# Fitting an antibody to the helices of an acyl carrier protein

The site on this acyl carrier protein from Bacteroidota posed a mixed chemical problem. Its largely helical surface placed aromatic and aliphatic side chains close to carboxylates, so a binder had to cover greasy patches without stranding charges away from water.

Target: MENKTNQRTLYKVLRKTGVRRDRIKLEASFTDDLNFDQVDWALFVFYLEGLFKIQLEDQEITELSLVNDTLEIVNKRTKVEFS

Starting antibody Fv: VH: QVQLVQSGAEVKKPGSSVKVSCKASGGSISDFLISWVRQAPGQGLEWMGWILLSEDLSNYAQKFQGRVIITADESSNTAYMELNSLKSEDTAVYYCAKRIPFTADDRDAPVKGPFDIWGQGTMVTVSS VL: DIVLTQTPLSLPVSLGDQASISCRSSQSLVNPKLLIQLHWYLQKPGQSPKLLIYKVSNRFSGVPDRFSGSGSGTDFTLKISRVEAEDLGVYFCSQSRLSSRVTFGAGTKLELK

The two are predicted to dock like this:
Amino acid sequence: MENKTNQRTLYKVLRKTGVRRDRIKLEASFTDDLNFDQVDWALFVFYLEGLFKIQLEDQEITELSLVNDTLEIVNKRTKVEFS
Amino acid sequence: QVQLVQSGAEVKKPGSSVKVSCKASGGSISDFLISWVRQAPGQGLEWMGWILLSEDLSNYAQKFQGRVIITADESSNTAYMELNSLKSEDTAVYYCAKRIPFTADDRDAPVKGPFDIWGQGTMVTVSS
Amino acid sequence: DIVLTQTPLSLPVSLGDQASISCRSSQSLVNPKLLIQLHWYLQKPGQSPKLLIYKVSNRFSGVPDRFSGSGSGTDFTLKISRVEAEDLGVYFCSQSRLSSRVTFGAGTKLELK
């Protein structure tokens, strides 16, 4: 439920960063599959924080490897507070 | 040339709210990454948050999360910062500032640049 | 957060002196993922900050060549080769991270002896 909404938003973040729709998969590696350089990381984190209304820590960004790693972080940070 | 002109000084009571305006000229506010930074008397600079209206995105420093609302209006070419539940510690000069887009090779990013254009500042005094 | 520590906090000078201001970051600003950049601003009395140096060593438009920036890693320096009266004020270093996190040093006040 909430994971599906966050996944759609994360895929939007990736598209705004410039990742082609057909390359976006949860198991994709930012470096090996998506070829992120420093500008891609800057754009990705900008849109990620903007769309999810969160702030990542440096260590969280440094440790990202797969797209799914990002989904795990945002799911922890965006849990509904009215449940 | 781009200019940012802010609203005038305000005196507020604790527990109230303030809304500071930042009018742009020489470009569209919707295309600028506008940040808000404050400076308490005799103190350094403290970043509060940003807005990019063209993307309908904003983000706030954790310290201000829940108290600050940053908005912008394209028709008036004006950005706004509203700070709620004011305390005496919120007495400061509040600045809006535009960031230079980051460029690497031939790509622009709306992030990482320094603040090249600053508003003149708005003094907000919170006292009983 | 990255903490920027400036030294000295107050720097008394005579006009014509060379001045040197240090900014030390709590973490290296070199990172393969994070495009962390170091900038310098001058705030003259009663004015808003103005950009002087961006990306360590680049002078912003209109900044005189007596200002220079240098450094790498954790240690950065702003130098003024010959201080003029219009140079008096408070100098801030700042680091730019990804869009959400900007931090500033506490400032160095350049003032007449």

All structures and outcomes here were model predictions, and experiments might show otherwise. Each round tested swaps on the baseline, the best design up to that point. Numbering runs sequentially along each chain. Binder residues are marked VH or VL, and unmarked residues belong to the target.

## Round 1: VH Leu52→Gly and VL Ser99→Met

The way I see it, this pair was a predicted loss for binding. VH Leu52, in CDR-H2, had rested against Phe46, and glycine left no side chain to do so. VL Met99 reached that ring from CDR-L3, where serine had only grazed Glu49. The new contact may have been a poor substitute, though neither swap was tested alone.

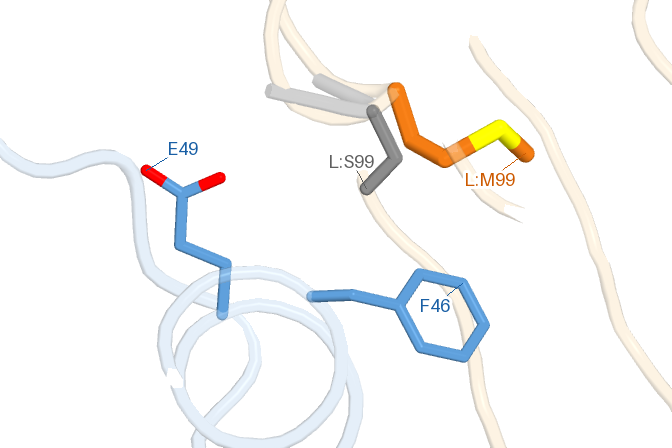
VL Ser99→Met beside Phe46 and Glu49, with the old side chain gray, the new one orange and target residues blue. Only one of the repeated predictions is pictured each time, with dashes for its possible hydrogen bonds; the text goes by what most predictions agree on, which may be fewer bonds.

## Round 2: VH Leu57→Met

With this swap, modelled affinity held steady, and the baseline stayed. Methionine covered the same patch as leucine: Phe46, Tyr47, Gly50 and Leu51. Both side chains are flexible and nonpolar, which probably made them interchangeable here.

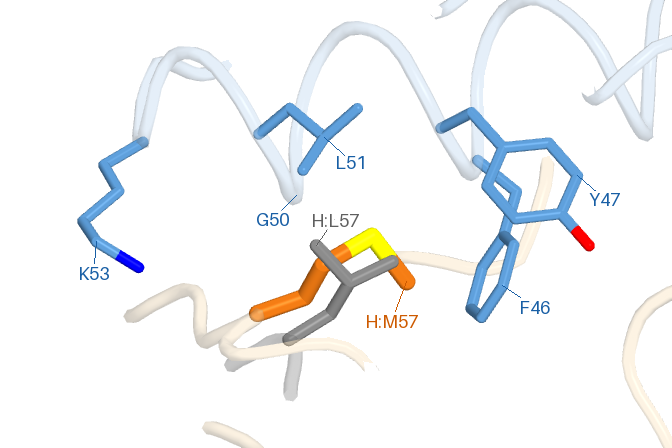
VH Leu57→Met with Phe46, Tyr47, Gly50, Leu51 and Lys53.

## Round 3: VH Leu33→Met, Asn59→Asp and Arg107→Val

These changes were neutral for predicted binding and were not kept. VH Met33, in CDR-H1, still touched Phe46. VH Asp59 lost asparagine's hydrogen bonds to Gln55 and the backbone of Glu49 and Ile54, while VH Val107 gave up salt bridges to Asp37 and Asp40. Those polar links may have been worth little more than contact with water, or the swaps may have offset one another.

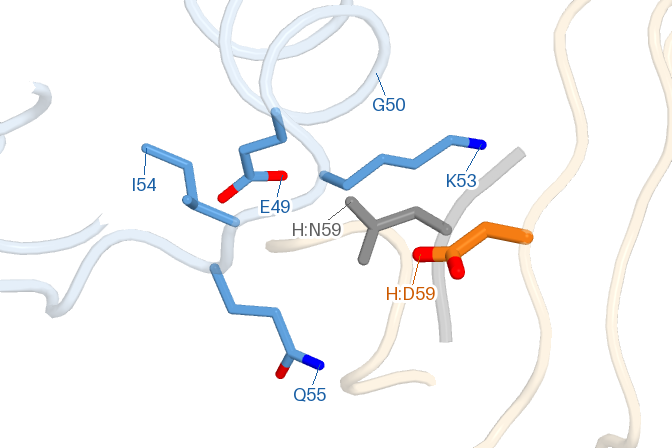
VH Asn59→Asp with Glu49, Gly50, Lys53, Ile54 and Gln55.

## Round 4: VH Glu55→Ser and Leu57→Phe

I read this pair as a loss for computed binding. VH Ser55 could not maintain glutamate's salt bridge to Lys16. VH Phe57 still met Phe46 and Gly50 but missed Tyr47 and Leu51, and neighboring VH Ser58 lost its hydrogen bonds to Lys53. Either the missing charge or the rigid ring could have been responsible.

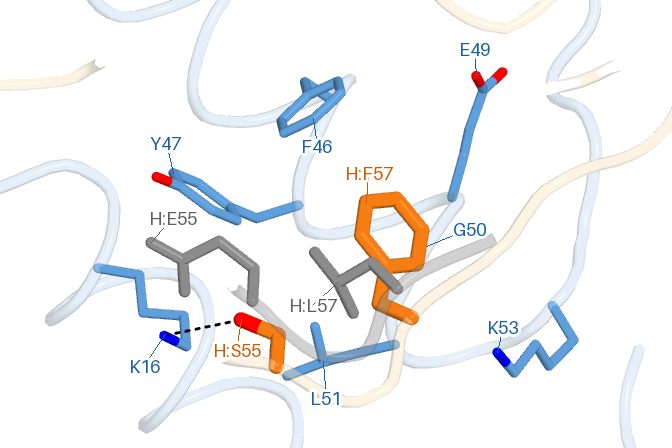
VH Glu55→Ser and Leu57→Phe with Lys16, Phe46, Tyr47, Gly50, Leu51 and Lys53.

## Round 5: VH Val111→Phe

Through this swap, predicted affinity rose, giving a new baseline. Valine, in CDR-H3, had touched Ala42 and Phe46. Phenylalanine concentrated on Phe46, and adjacent VH Lys112 also reached that ring. The larger side chain plausibly buried more nonpolar surface, even though VH Pro110 slipped off Phe46.

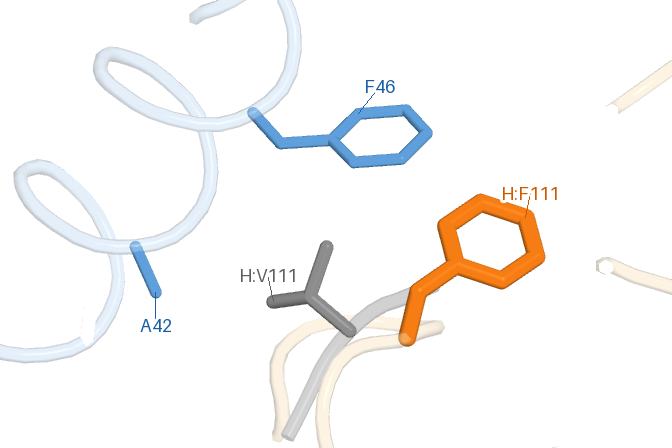
VH Val111→Phe with Ala42 and Phe46.

## Round 6: VL Ser100→Thr

This change made no real difference to modelled binding and was set aside. Serine, in CDR-L3, had hydrogen-bonded to Glu49 through both backbone and side chain. Threonine kept only the backbone bond, but VL Ser99 picked up a bond to Glu49, perhaps evening the exchange.

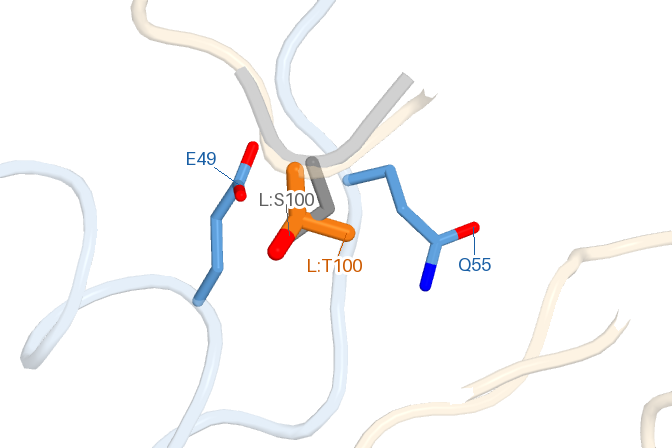
VL Ser100→Thr with Glu49 and Gln55.

## Round 7: VH Ala109→Val, VL Leu34→Ala and VL Ser100→Thr

To my eye, this trio was a predicted gain, and it became the baseline. VH Val109 extended alanine's contact with Leu43 to include Ala42. In CDR-L1, VL Ala34 surrendered leucine's packing on Asp58, Ile61 and Thr62, but its backbone bonded to Gln38. VL Thr100 preserved serine's bonds to Glu49 and also leaned on Phe46.

Because threonine alone had been neutral, the gain probably required at least one of the other swaps.

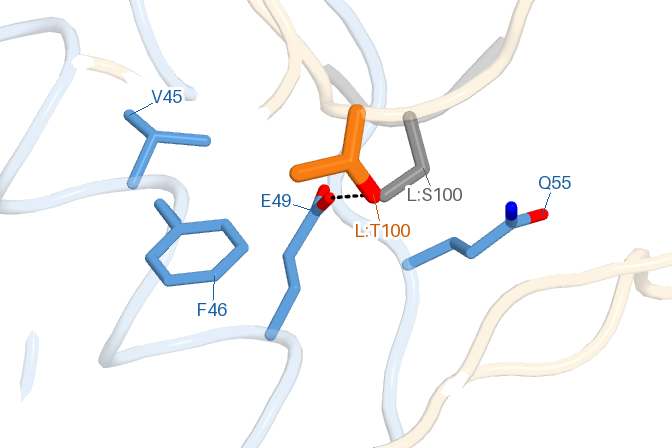
VL Ser100→Thr with Val45, Phe46, Glu49 and Gln55.

## Round 8: VL Lys33→Arg

Computed affinity held steady with this swap, which was not adopted. Like lysine, arginine lay against Trp41 and Thr62 and hydrogen-bonded to the backbone of Ile61, Thr62 and Leu64. Both offer a long stalk with a positive tip, a natural match for the carbonyls at a helix end.

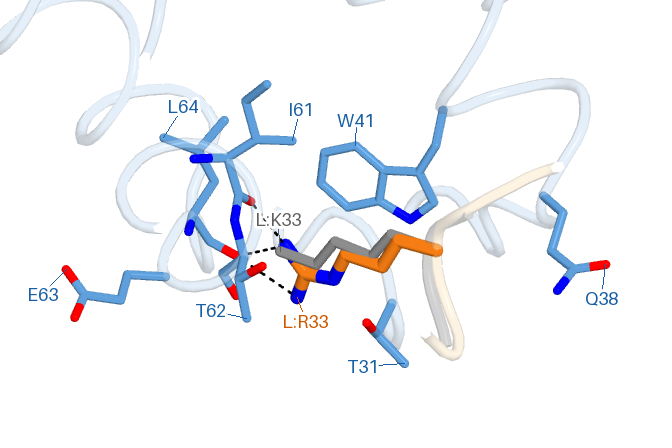
VL Lys33→Arg with Trp41, Ile61, Thr62, Glu63 and Leu64.

## Round 9: VL Leu35→Tyr

This change neither helped nor hurt predicted binding, so the baseline stood. Leucine, in CDR-L1, had touched Gln38 and Val39, whereas tyrosine touched only Gln38. The extra bulk apparently found nothing more to cover.

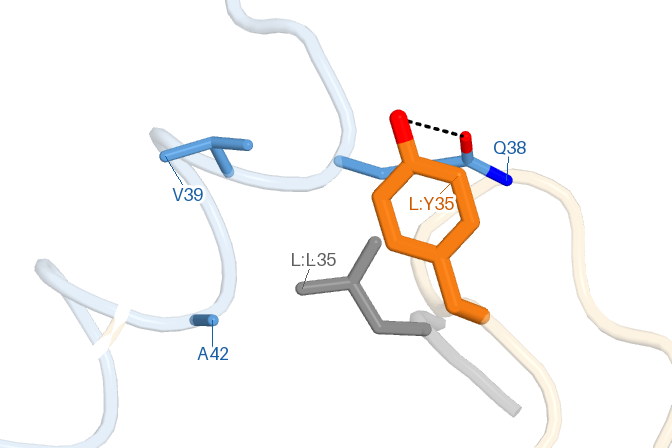
VL Leu35→Tyr with Gln38, Val39 and Ala42.

## Round 10: VL Lys33→Ser

As I see it, this swap was a non-event for modelled binding, and lysine stayed. Serine lost all steady contact with the target, and the bonds from VL Asn31 to Thr62 and VL Ala34 to Gln38 went too. The contacts did not explain this tolerance. Perhaps desolvating and immobilizing lysine had cost about as much as its interactions returned.

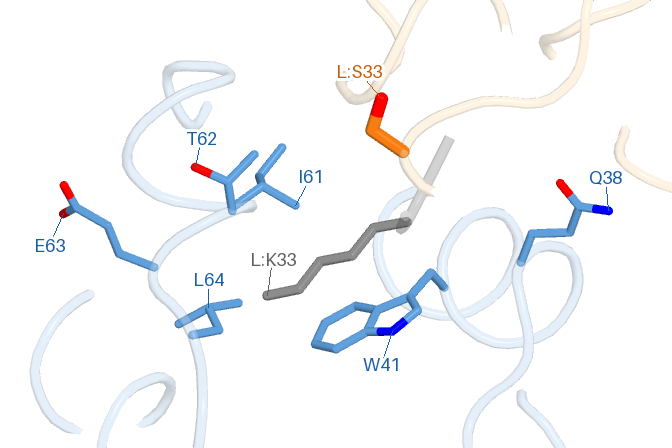
VL Lys33→Ser with Gln38, Trp41, Ile61, Thr62 and Leu64.

## Round 11: VH Phe111→Met and VL Leu98→Ala

With these swaps, expected affinity stayed level, and neither was kept. VH Met111 held Phe46 but lost Ala42, which phenylalanine had reached in the current baseline. VL Ala98 still touched Asp58 and Ile61 and added a backbone bond to Asp58. Unless the effects cancelled, VH position 111 favored nonpolar reach without strictly requiring a ring.

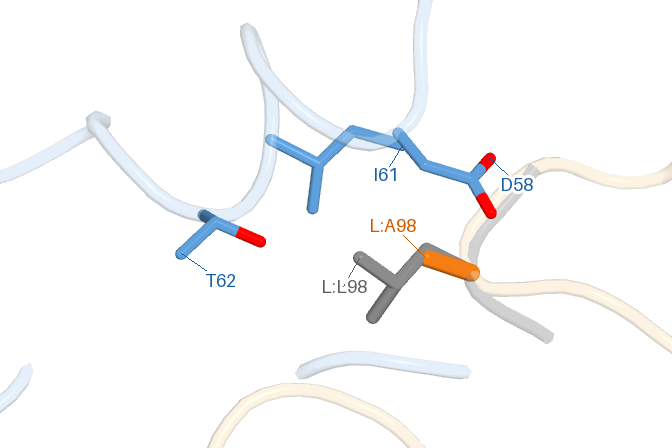
VL Leu98→Ala with Asp58, Ile61 and Thr62.

## Round 12: VH Asp108→Val and VL Arg97→Tyr

These changes helped predicted binding and were carried forward. VH position 108 only brushed Leu43, before and after. In CDR-L3, VL Tyr97 packed against Asp58, replacing arginine's salt bridge. Removing a carboxylate from near a greasy patch may have eased its burial, or tyrosine may have covered its site better. The paired test could not distinguish these explanations.

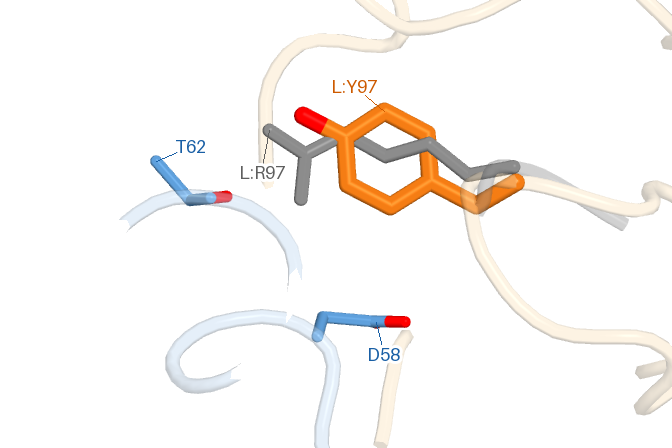
VL Arg97→Tyr with Asp58 and Thr62.

## Round 13: VL Thr100→Asn

In my reading, this swap was a loss for computed binding. Asparagine retained the Phe46 contact and the hydrogen bonds to Glu49, while neighboring VL Arg101 moved its salt bridge from Asp58 to Glu57. The contacts offered no clear cause. A larger, more polar amide may have suited the edge of Phe46 less well than the compact hydroxyl side chains of serine and threonine.

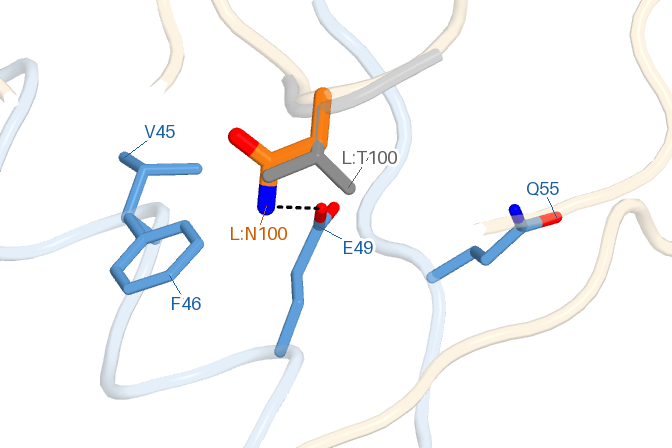
VL Thr100→Asn with Val45, Phe46, Glu49 and Gln55.

## Round 14: VH Leu57→Arg, VH Arg107→Ile and VL Arg101→Lys

Through these swaps, predicted affinity fell sharply. VH Arg57 formed a salt bridge with Glu49 but abandoned Tyr47 and Leu51. VH Ile107 kept Val39 while losing Asp37 and Asp40. VL Lys101 paired with Glu57, giving up arginine's links to Asp58 and the Leu56 backbone.

VH Leu33 also came off Phe46. I suspected the charge placed on the nonpolar patch, since removing VH Arg107 had been tolerated in round 3, but no swap was isolated.

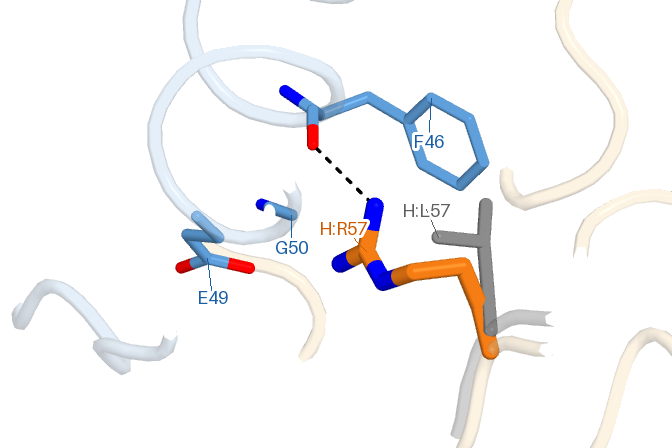
VH Leu57→Arg with Phe46, Glu49 and Gly50, the old binder laid onto the new pose.

## Round 15: VH Lys112→Leu, VL Lys33→Pro and VL Leu98→Gly

These changes hurt modelled binding and were dropped. VH Leu112 only skimmed Ala42, where lysine had packed. VL Pro33 made no lasting contact, VL Gly98 lost leucine's packing on Asp58 and Ile61, and VL Tyr97 left Asp58. Smaller side chains had been tolerated at both VL positions, so the backbone effects of proline and glycine, or the accumulated losses, may have mattered.

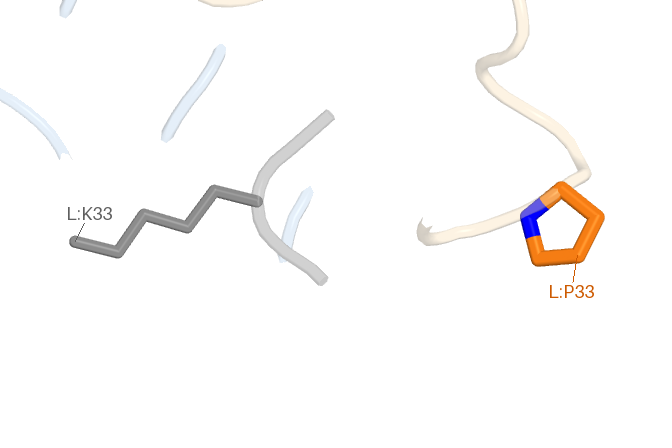
VL Lys33→Pro, the old binder laid onto the new pose, with no target residue near enough to draw.

## The final design

The best design emerged from round 12, with far better predicted binding than the start and a confidently modelled interface. It carried VH Asp108→Val, Ala109→Val and Val111→Phe, plus VL Leu34→Ala, Arg97→Tyr and Ser100→Thr.

Final sequence: VH: QVQLVQSGAEVKKPGSSVKVSCKASGGSISDFLISWVRQAPGQGLEWMGWILLSEDLSNYAQKFQGRVIITADESSNTAYMELNSLKSEDTAVYYCAKRIPFTADDRVVPFKGPFDIWGQGTMVTVSS VL: DIVLTQTPLSLPVSLGDQASISCRSSQSLVNPKALIQLHWYLQKPGQSPKLLIYKVSNRFSGVPDRFSGSGSGTDFTLKISRVEAEDLGVYFCSQSYLSTRVTFGAGTKLELK

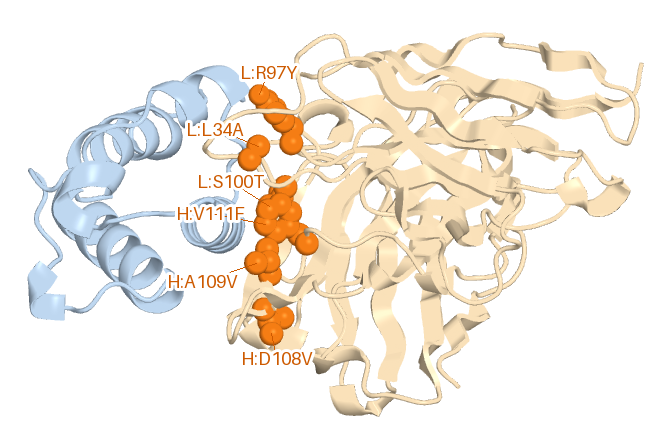
The whole final complex, with the target pale blue, the binder pale orange and side chains that differ from the start as orange spheres.

## What this target wants from a binder

The predictions favored nonpolar cover around Phe46, supplied by VH Leu33, Trp50, Leu52, Leu57, Pro110 and Phe111. The clearest lesson was a large nonpolar side chain at VH 111. Leucine or methionine suited VH 57, and a small hydroxyl side chain at VL 100 suited Glu49.

Valines at VH 108 and 109 near Leu43, VL Ala34, and VL Tyr97 against Asp58 were favored only as parts of combinations. VH Glu55 and VL Arg101 seemed worth retaining as partners for Lys16 and Asp58, although neither was tested alone. VL positions 33 and 35 tolerated quite different side chains.

The predictions argued against asparagine at VL 100. More tentatively, they disfavored glycine at VH 52, a ring or charge at VH 57, and proline or glycine at the VL loop positions tried. Overall, they favored a well-covered nonpolar center over simply accumulating polar contacts.